Binding the CRISPR Protein Cmr5 with a Small Designed Protein

The target is Cmr5, the CRISPR type III-B/RAMP module-associated protein from Pyramidobacter, and its sequence is: MLTNGQKMARAAFTAVKKVCAGGKYEDYKRFALSFPCLIHSCGLVQAATFADAKGQTKYLEGLQEVLQNVETGCSDDLVASAREADLKEYMRLSRRALEAAAWIKRCCESLDGAENGGPR
The first working design is a minibinder with this sequence: MKSLEEQFLDVLEEYEDDEELNEEKIIVQVVSFLQAQGGKDINSEEYKEKIKKIRKILEEFLKKRS

A model of the two together, with the target as the first chain:
């Protein structure tokens, strides 16, 4: 039986590997490395809306997929879910989203270590 | 209907065992929530008073935990 953290980690790794295979990884990684801080500084809805406005579709899809693996009833539209939530659900979703974003960031950092290809 | 303060007390029950709890990070999310619910009137005196009450509740919660 997997814990929620183990489910998130596996889903995050899957999401990152899909982007690596697709060939647009560098822009995705830059965004993924910064997104946890964006949630902390601006809040969940603003961070997710910013990602959408910047066209980070693959990032949002991966984040939503990770959340769906551990959050019963989470929709495939994080921004809509956050706007429709009451305070309790909003705070819970924010904690889950931060955990998911942190796992995606860790996965990107792990691939950097394996490649060790330098800063560019 | 529950006041925002009563709703926030319910939220804090989920943080009772959270040792990484950070006051400013929680307040940022509450402000973010209110902004999403009320549009862009975040500078109104009503919103400012709501945040002051929430911050006071959180500070009292943190004192009781230590």
């Amino acid at each position: 039986m997997l814990t929620n953290g183990q489910k998130m980690a596996r889903a995050a790794f899957t999401a990152v590997k899909k982007v690596c295979a697709g060939g647009k990884y560098e822009d995705y990684k830059r965004f993924a490395l910064s997104f946890p801080c964006l949630i902390h500084s601006c809040g969940l809805v603003q961070a997710a809306t910013f990602a959408d406005a910047k066209g980070q579709t693959k990032y949002l899809e991966g984040l939503q997929e990770v959340l769906q693996n551990v959050e019963t009833g989470c929709s495939d539209d994080l921004v809509a879910s956050a706007r429709e939530a009451d305070l309790k659900e909003y705070m819970r979703l924010s904690r889950r989203a931060l955990e998911a974003a942190a796992w995606i960031k860790r996965c990107c950092e792990s691939l950097d270590g394996a490649e060790n290809g330098g800063p560019r | 209907m529950k006041s925002l303060e009563e709703q926030f007390l319910d939220v804090l029950e989920e943080y009772e065992d959270d040792e990484e709890l950070n006051e400013e990070k929680i307040i940022v999310q509450v402000v973010s929530f209110l902004q999403a619910q009320g549009g862009k009137d975040i500078n109104s005196e009503e919103y400012k008073e709501k945040i002051k009450k929430i911050r006071k509740i959180l500070e009292e919660f943190l004192k009781k935990r230590s």
Every structure and every effect on binding described here is computed, and none has been measured.

Hypothetically, would E14Q/F33L/Q37N make this binder worse at binding the target or better? Far worse, the model predicts, so the working design stays as it is. There, the binder's Glu14, on the first helix, forms salt bridges with the target's Lys88 and Arg92. Phe33, on the second helix, lies against the target's Asp86, Leu87 and Tyr90, while Gln37, further along, only grazes Arg83 and Ala85. With the three changes the model can't place the binder reliably, so the new contacts can't be read. Perhaps losing a negative charge and an aromatic ring together is costly, but the group can't be pulled apart.

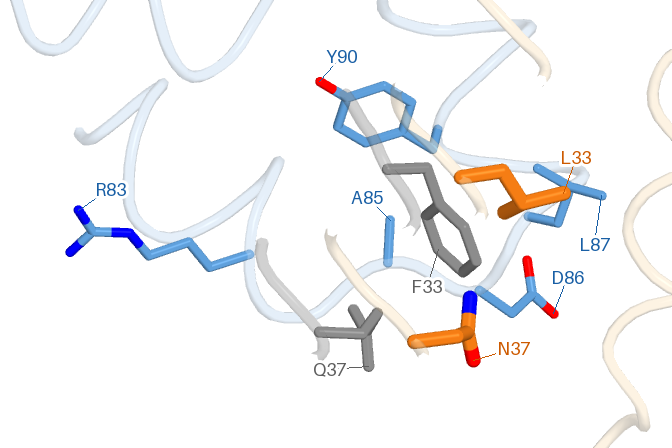
F33L and Q37N, with old side chains in gray, new ones in orange, and the target's Arg83, Ala85, Asp86, Leu87 and Tyr90 in blue. Throughout, dashed lines are the polar contacts of just the one model drawn; the text goes by what most predictions agree on, which may be fewer bonds.

Would it be possible for you to tell me how binding shifts, if at all, with the V11I/D18L/K25Q variant? It hardly shifts, by prediction, and the changes are not kept. On the first helix, Ile11 touches the same target residues as Val11 did: Leu87, Lys88 and Met91. In the loop that follows, Asp18 gives up its salt bridge with the target's Arg95, though Leu18 still rests on that residue. At the start of the second helix, Gln25 stays against the target's His40, as Lys25 did, and its side chain adds a hydrogen bond to that residue's backbone. The binder's Ser32 no longer lies against Tyr90. Small gains and losses may be cancelling out.

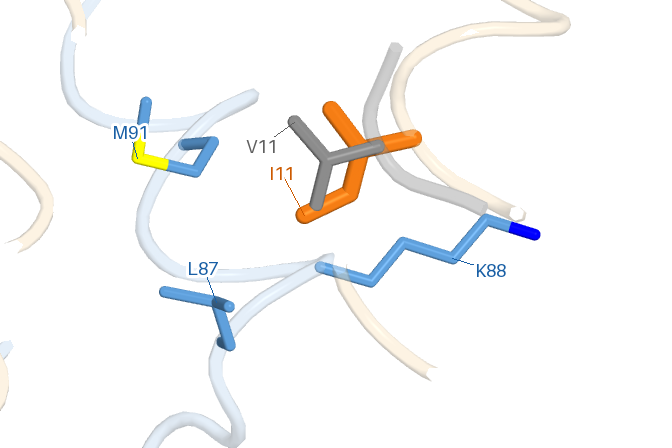
V11I beside the target's Leu87, Lys88 and Met91.

If K25F were made, would binding to the target suffer? No, binding is predicted to improve, and Phe25 enters the working design. Because this change is made alone, the credit is its own. Lys25 rested only on the target's His40. Phe25 covers Ile39, His40, Ser94, Arg95 and Leu98, at the price of a hydrogen bond between the binder's Gln29 and Ser94. The likely reason is that a large, greasy ring suits a surface containing Ile39 and Leu98 better than a charged lysine does.

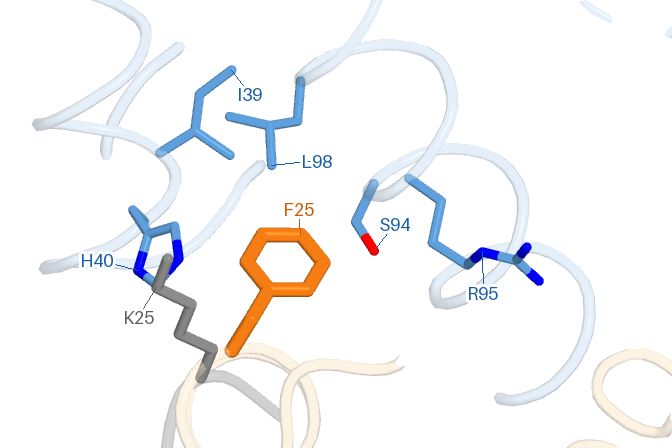
K25F beside the target's Ile39, His40, Ser94, Arg95 and Leu98.

Tell me whether Q7D/V11Q/Y15M/Q35N affects how the binder binds the target. It seems to: binding is modelled as far weaker, and the working design keeps its residues. On the first helix, Gln7 rested on the target's Leu87, which Asp7 just brushes. Gln11 also leaves Leu87, though it stays on Lys88 and Met91 and gains a hydrogen bond to Arg95. Met15 still sits against Arg95, as Tyr15 did, and on the second helix Asn35 is as marginal beside Gln46 as Gln35 was. Elsewhere, Gln29 regains its bond to Ser94 and Ser32 slips off Tyr90. A charge at 7 and a polar group at 11 probably suit oily Leu87 poorly, but the blame can't be divided.

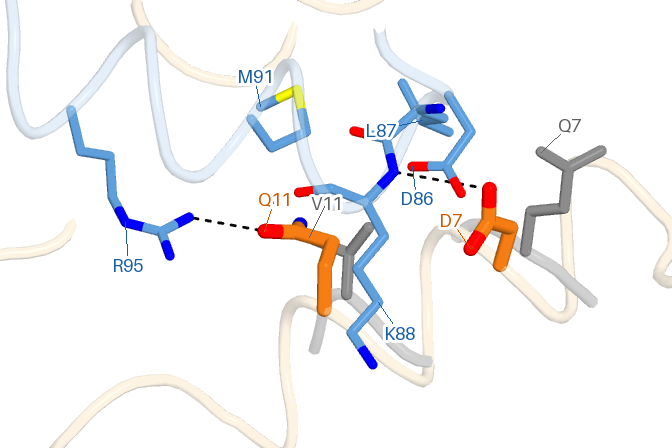
Q7D and V11Q beside the target's Asp86, Leu87, Lys88, Met91 and Arg95.

Would Q37K, on its own, make this binder worse or better at binding the target? Neither, according to the prediction, so Gln37 remains. Near the end of the second helix, Gln37 has no lasting contact with the target. Lys37 does find something: its side chain hydrogen-bonds to the backbone of the target's Arg83 and Ala85. Why no benefit? These bonds may merely replace ones the lysine would otherwise make with water.

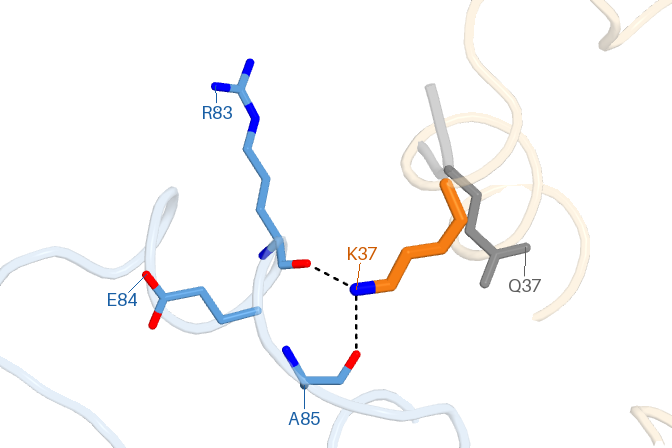
Q37K beside the target's Arg83, Glu84 and Ala85.

How does binding shift, if at all, with the L4W/D10E/V30I variant? It shifts sharply downward, by prediction, and none of the three is carried forward. Yet the changed positions look much as before. On the first helix, Trp4 brushes the target's Leu87 as Leu4 did, and Glu10 comes no closer to Lys88 than Asp10. On the second helix, Ile30 rests on Met91, as Val30 did. The visible losses are at the binder's Ser32, which gives up a hydrogen bond to Gln46 and its place against Tyr90. The contacts alone don't account for so large a drop.

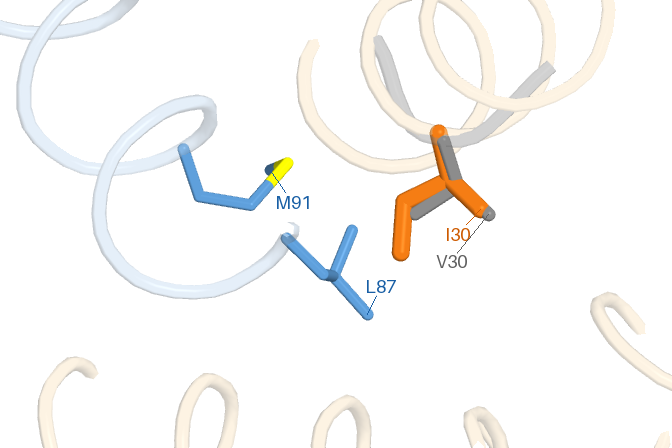
V30I beside the target's Leu87 and Met91.

If E14K/F25L/I26H were made, would binding suffer? Yes, binding is expected to suffer badly, and the working design is unchanged. Lys14 loses the salt bridge that Glu14 made with the target's Lys88. Leu25 abandons the whole surface Phe25 covered and only grazes Met91, while His26 has slight contact with His40 and Met91, where Ile26 sat firmly on Met91. The binder also settles differently: Gln7 and Phe8 leave Leu87, and Val11 leaves Lys88. In return, Tyr15 meets Leu87, Asp18 pairs with Lys88, and Glu24 pairs with Arg95. One likely contributor is Lys14, whose positive charge would be repelled by Lys88, though the changes were made together.

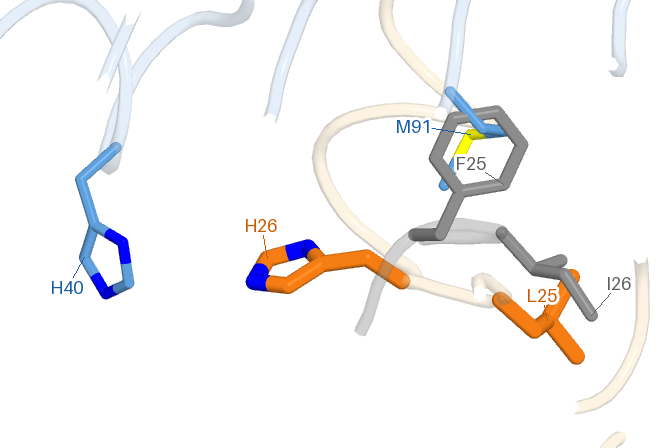
F25L and I26H beside the target's His40 and Met91, with the old binder laid onto the new pose.

Does Q37K/K40M/I42V affect how the binder binds the target? It doesn't appear to in the prediction, and the working design stands. Lys37 again hydrogen-bonds through its side chain to the backbone of the target's Arg83 and Ala85. Positions 40 and 42 lie in the loop after the second helix and touch nothing on the target, before or after. Swapping a charged lysine for methionine out there, or trimming isoleucine to valine, leaves the interface alone, which fits the flat result.

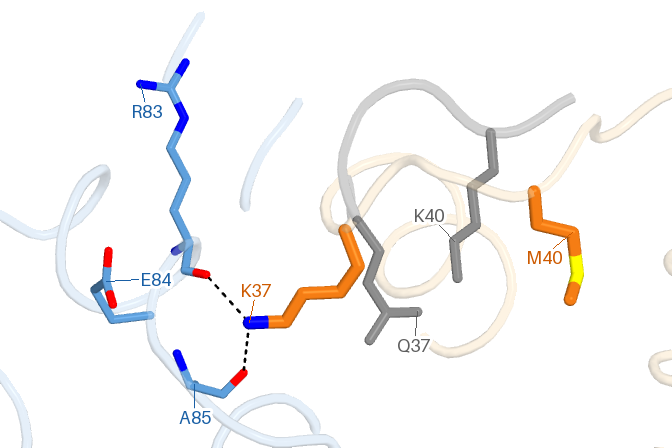
Q37K and K40M beside the target's Arg83, Glu84 and Ala85.

Now take the second helix: would I26M/V28L/F33W make this binder worse or better? Neither better nor worse, the model suggests, so the changes are set aside. Met26 rests on the target's Met91, just as Ile26 did. Leu28 touches His40 and Ser41 as well as the Cys42 that Val28 reached. Trp33 keeps Phe33's contacts with Asp86, Leu87 and Tyr90, and its side chain adds a hydrogen bond to the backbone of Ala85. Gln29 gains a bond to Ser94, while Ser32 loses one to Gln46 and its contact against Tyr90. Trp33 is still a large aromatic, which may be why this spot accepts it.

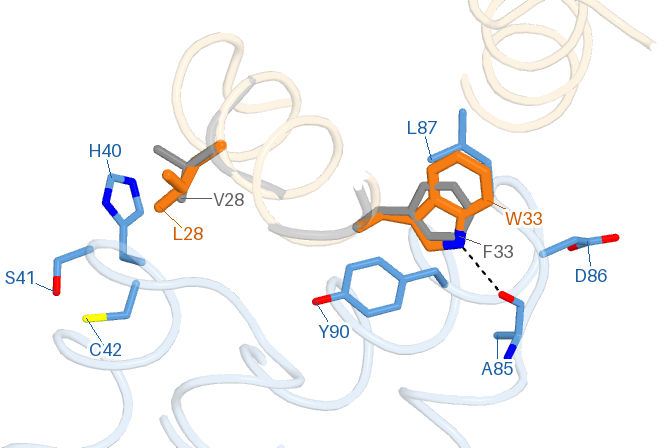
V28L and F33W beside the target's His40, Ser41, Cys42, Ala85, Asp86, Leu87 and Tyr90.

And with the L4W/Q7H/V11A variant, all on the first helix, which way does binding shift? Far downward, by prediction, so the working design is kept. Trp4 loses even the slight touch Leu4 had on the target's Leu87, and His7 only skims that residue, where Gln7 rested on it. Ala11 still meets Leu87, Lys88 and Met91. Tyr15 gains Met91 and Gln29 gains a bond to Ser94, but Ser32 again loses a bond to Gln46 and its contact with Tyr90. Alanine is smaller than valine, so it probably covers less of the same surface, though its share of the loss is unknown.

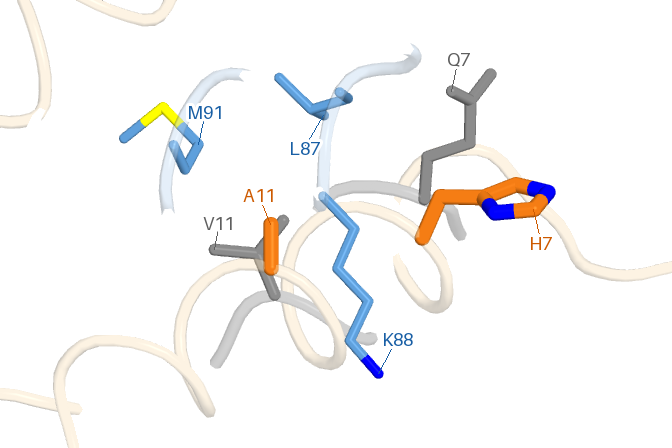
Q7H and V11A beside the target's Leu87, Lys88 and Met91.

If E14D/N22D/Q37K/Y47F were made, would binding to the target suffer? No, binding is predicted to improve, and all four changes join the working design. Asp14 is shorter than Glu14 and loses the salt bridge with the target's Lys88, staying only loosely near Lys88 and Arg95. Asp22, in the loop between the first two helices, does the reverse: Asn22 hardly met His40, while Asp22 rests on it and hydrogen-bonds to it. Lys37 makes its familiar bonds to the backbone of Arg83 and Ala85. Phe47, on the third helix, is as far from the target as Tyr47 was. The new contact at His40 is a plausible source of the gain, but no design isolates it.

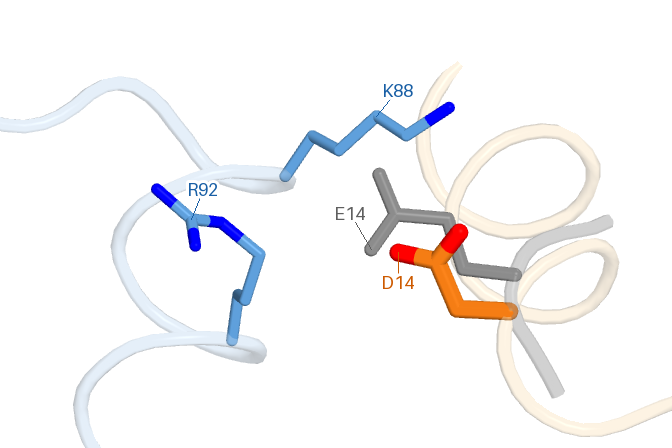
E14D beside the target's Lys88 and Arg92.

Tell me whether F8H/F25V/Q29R/Q35Y changes how the binder binds the target. It seems to: binding is predicted to be far weaker, and the working design holds its place. Before the changes, Phe8 grazes the target's Leu87 and Phe25 covers His40, Ser94, Arg95 and Leu98. Gln29's side chain hydrogen-bonds to the backbone of Ile39 and Leu44 while lying against Gly43, Met91 and Ser94, and Gln35 is marginal beside Gln46. Afterward the model finds no placement it trusts, so the new contacts stay unknown. Valine is much smaller than phenylalanine and arginine brings a charge where glutamine was neutral; either could hurt.

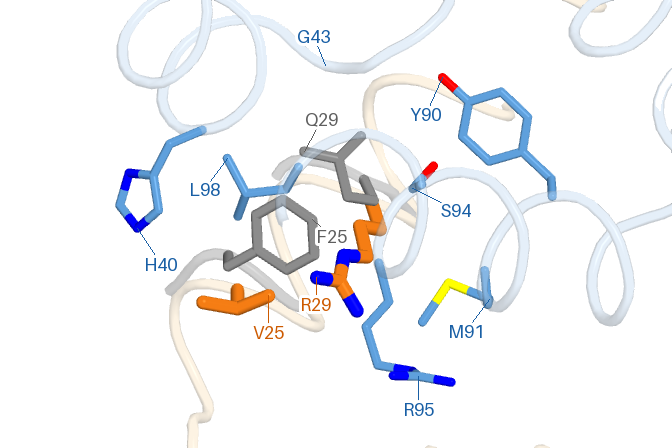
F25V and Q29R beside the target's His40, Gly43, Tyr90, Met91, Ser94, Arg95 and Leu98.

Hypothetically, would S32V make this binder worse at binding the target or better? Worse, by prediction, and since nothing else changes, the loss belongs to this position. Ser32 sits mid-interface on the second helix. Its side chain hydrogen-bonds to the target's Gln46 and Tyr90, its backbone makes another bond to Gln46, and it rests on Gly43 and Tyr90. Val32 keeps only Gly43, and nearby Val28 loses Cys42. Valine has no hydroxyl group, so its side chain can't make serine's hydrogen bonds. Ser32 stays.

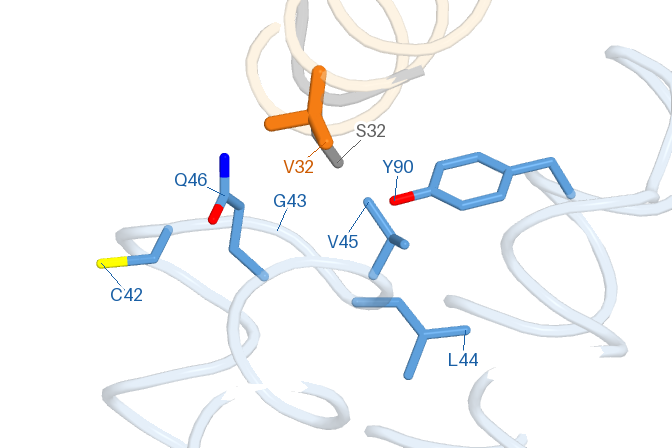
S32V beside the target's Cys42, Gly43, Leu44, Val45, Gln46 and Tyr90.

What of the E45K variant: how does binding shift, if at all? It doesn't, as far as the model can tell, and Glu45 is retained. This position is on the third helix, and neither the glutamate nor the lysine has a lasting contact with the target. Even a full reversal of charge seems to matter little at this distance.

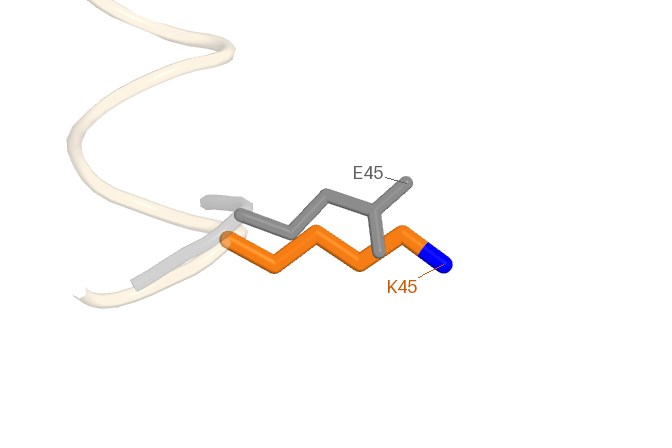
E45K, with no target residue close enough to be drawn.

If V11S/F25D/S32G/F33Y were made, would binding suffer? Yes, the prediction is weaker binding, and the working design is unchanged. Ser11 loses the target's Leu87 but keeps Lys88 and Met91. Asp25 holds only His40, with a hydrogen bond, where Phe25 also covered Ser94, Arg95 and Leu98. Gly32 retains just the backbone bond to Gln46. Tyr33 keeps all of Phe33's contacts and its side chain adds a bond to the backbone of Leu87. Nearby, Glu19 replaces Asp18 as Arg95's salt-bridge partner, Asp22 loses its bond to His40, and Ile26 leaves Met91. Trading a greasy ring for a small charged group at 25 probably hurts, but it can't be judged separately.

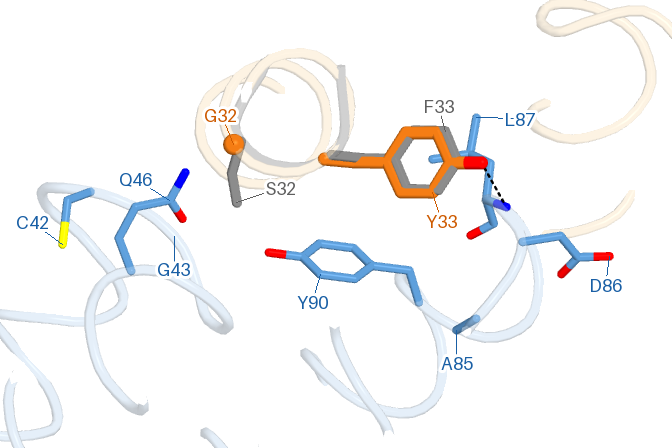
S32G and F33Y beside the target's Cys42, Gly43, Gln46, Ala85, Asp86, Leu87 and Tyr90.

Does V11L, by itself, affect how the binder binds the target? It seems to: binding is predicted to weaken, and Val11 stays. Yet Leu11 touches the same target residues as Val11, namely Leu87, Lys88 and Met91, so the contacts don't reveal the cause. Isoleucine, the same size as leucine, did no visible harm here as part of an earlier group. Side-chain shape may therefore matter more than size.

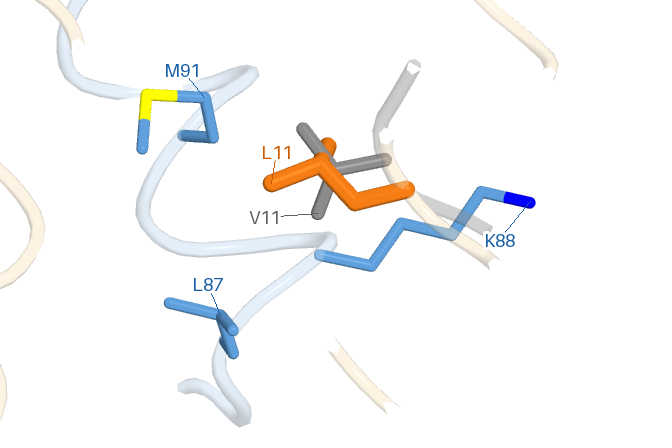
V11L beside the target's Leu87, Lys88 and Met91.

Would M1S/E20N/K64R make this binder worse or better at binding the target? Better, the model predicts, and all three changes are taken into the working design. Position 1 is at the loose start of the chain, 20 is in the loop between the first two helices, and 64 is on the third helix. None has a lasting contact with the target, before or after. The contacts offer no explanation, and nothing shows which change matters.

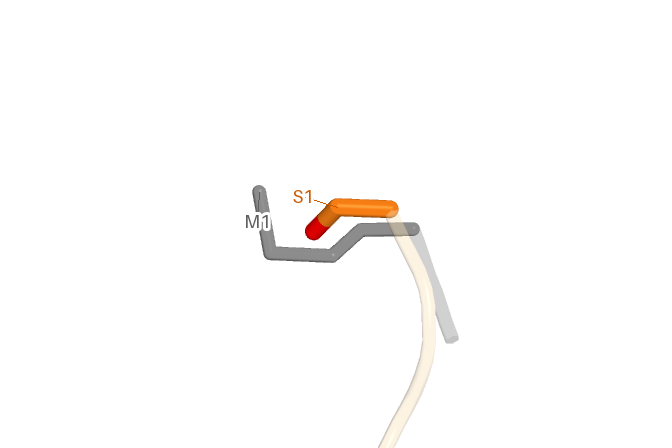
M1S, with no target residue close enough to be drawn.

Could you tell me how binding shifts with the L4I/I27M/Q35K/K40L variant? It stays about level, by prediction, and the working design is kept. Ile4 now rests on the target's Leu87, which Leu4 only brushed. Met27, on the second helix, and Leu40, in the loop beyond it, touch the target no more than Ile27 and Lys40 did. Lys35 remains marginal beside Gln46, like Gln35. One modest greasy contact gained at position 4 may be too little to register.

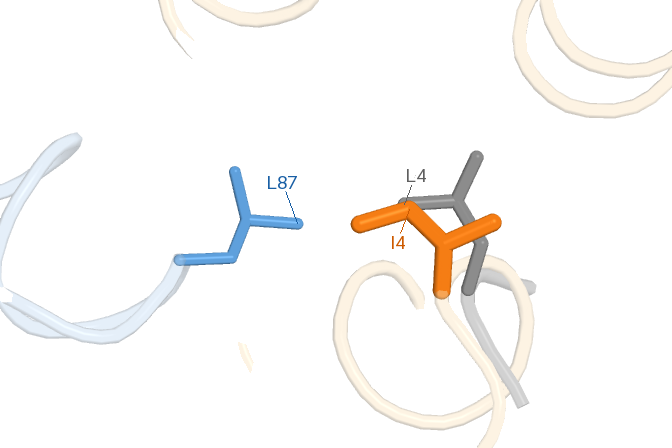
L4I beside the target's Leu87.

If E13Q/D14P/Y15D were made on the first helix, would binding to the target suffer? Yes, and severely, according to the prediction, so all three are dropped. Glu13 makes a salt bridge with the target's Lys88, Asp14 hovers near Lys88, Arg92 and Arg95, and Tyr15 lies on Arg95. After the changes, none of these positions keeps a steady contact. Removing negative charges at 13 and 14, beside a positively charged part of the target, may contribute, but the three can't be separated.

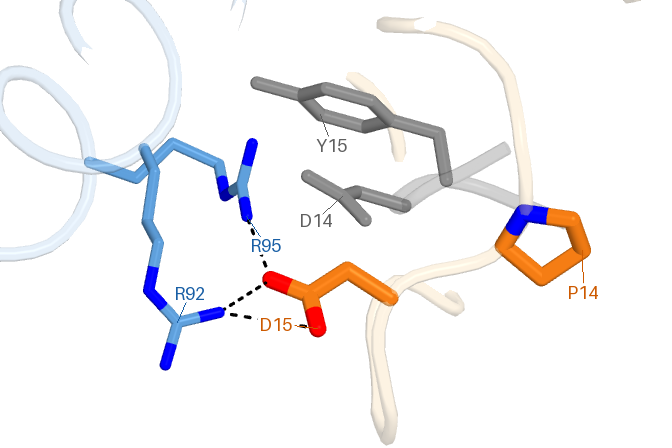
D14P and Y15D beside the target's Arg92 and Arg95, with the old binder laid onto the new pose.

So which design is best overall? It is the working design as it now stands, predicted to bind far better than the starting one. It carries M1S, E14D, E20N, N22D, K25F, Q37K, Y47F and K64R, and its sequence is: SKSLEEQFLDVLEDYEDDENLDEEFIIVQVVSFLQAKGGKDINSEEFKEKIKKIRKILEEFLKRRS

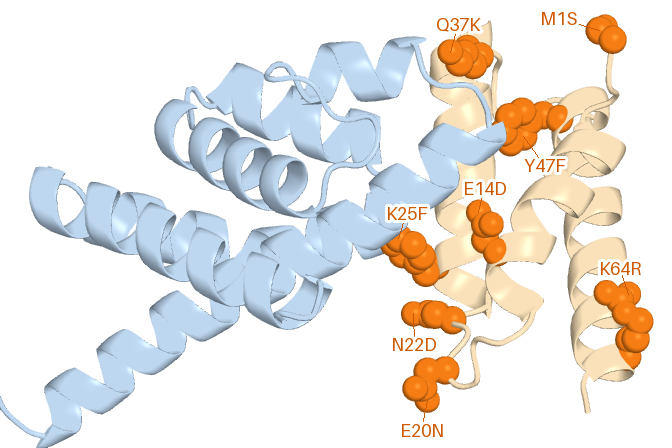
The whole final complex, with the target in pale blue, the binder in pale orange, and the side chains that differ from the start as orange spheres.

What, then, does this target want from a binder? The predictions favor a second helix that carries much of the interface. At 25 they favor phenylalanine, over His40, Ser94, Arg95 and Leu98 of the target; leucine, valine and aspartate there all appear in weakened groups. At 32 they favor serine, for its hydrogen bonds to Gln46 and Tyr90. Valine alone weakens binding, and glycine appears in a weakened group. At 33, a large aromatic looks sensible: tryptophan is tolerated within a group, while leucine and tyrosine appear only in losing ones. Gln29 is worth keeping for its bonds to the target's backbone, though only arginine was tried there, in company.

On the first helix, position 11 wants a compact greasy side chain against Leu87, Lys88 and Met91. Valine is the safe choice, isoleucine seems tolerable, and leucine alone is predicted to be worse. The target's Lys88, Arg92 and Arg95 make acidic residues reasonable at 13, 14 and 18, and lysine at 14 a risk. No single salt bridge is proven essential, however: D18L passes within a neutral group, and E14D loses one within an improved group. Aspartate at 22 is a promising partner for His40, and lysine at 37 is at least harmless.

What should be avoided? Above all, shrinking or charging position 25, and removing serine's hydroxyl at 32. Changes far from the target often do nothing, but M1S/E20N/K64R is a reminder that a predicted gain can arise where the contacts show no reason for it.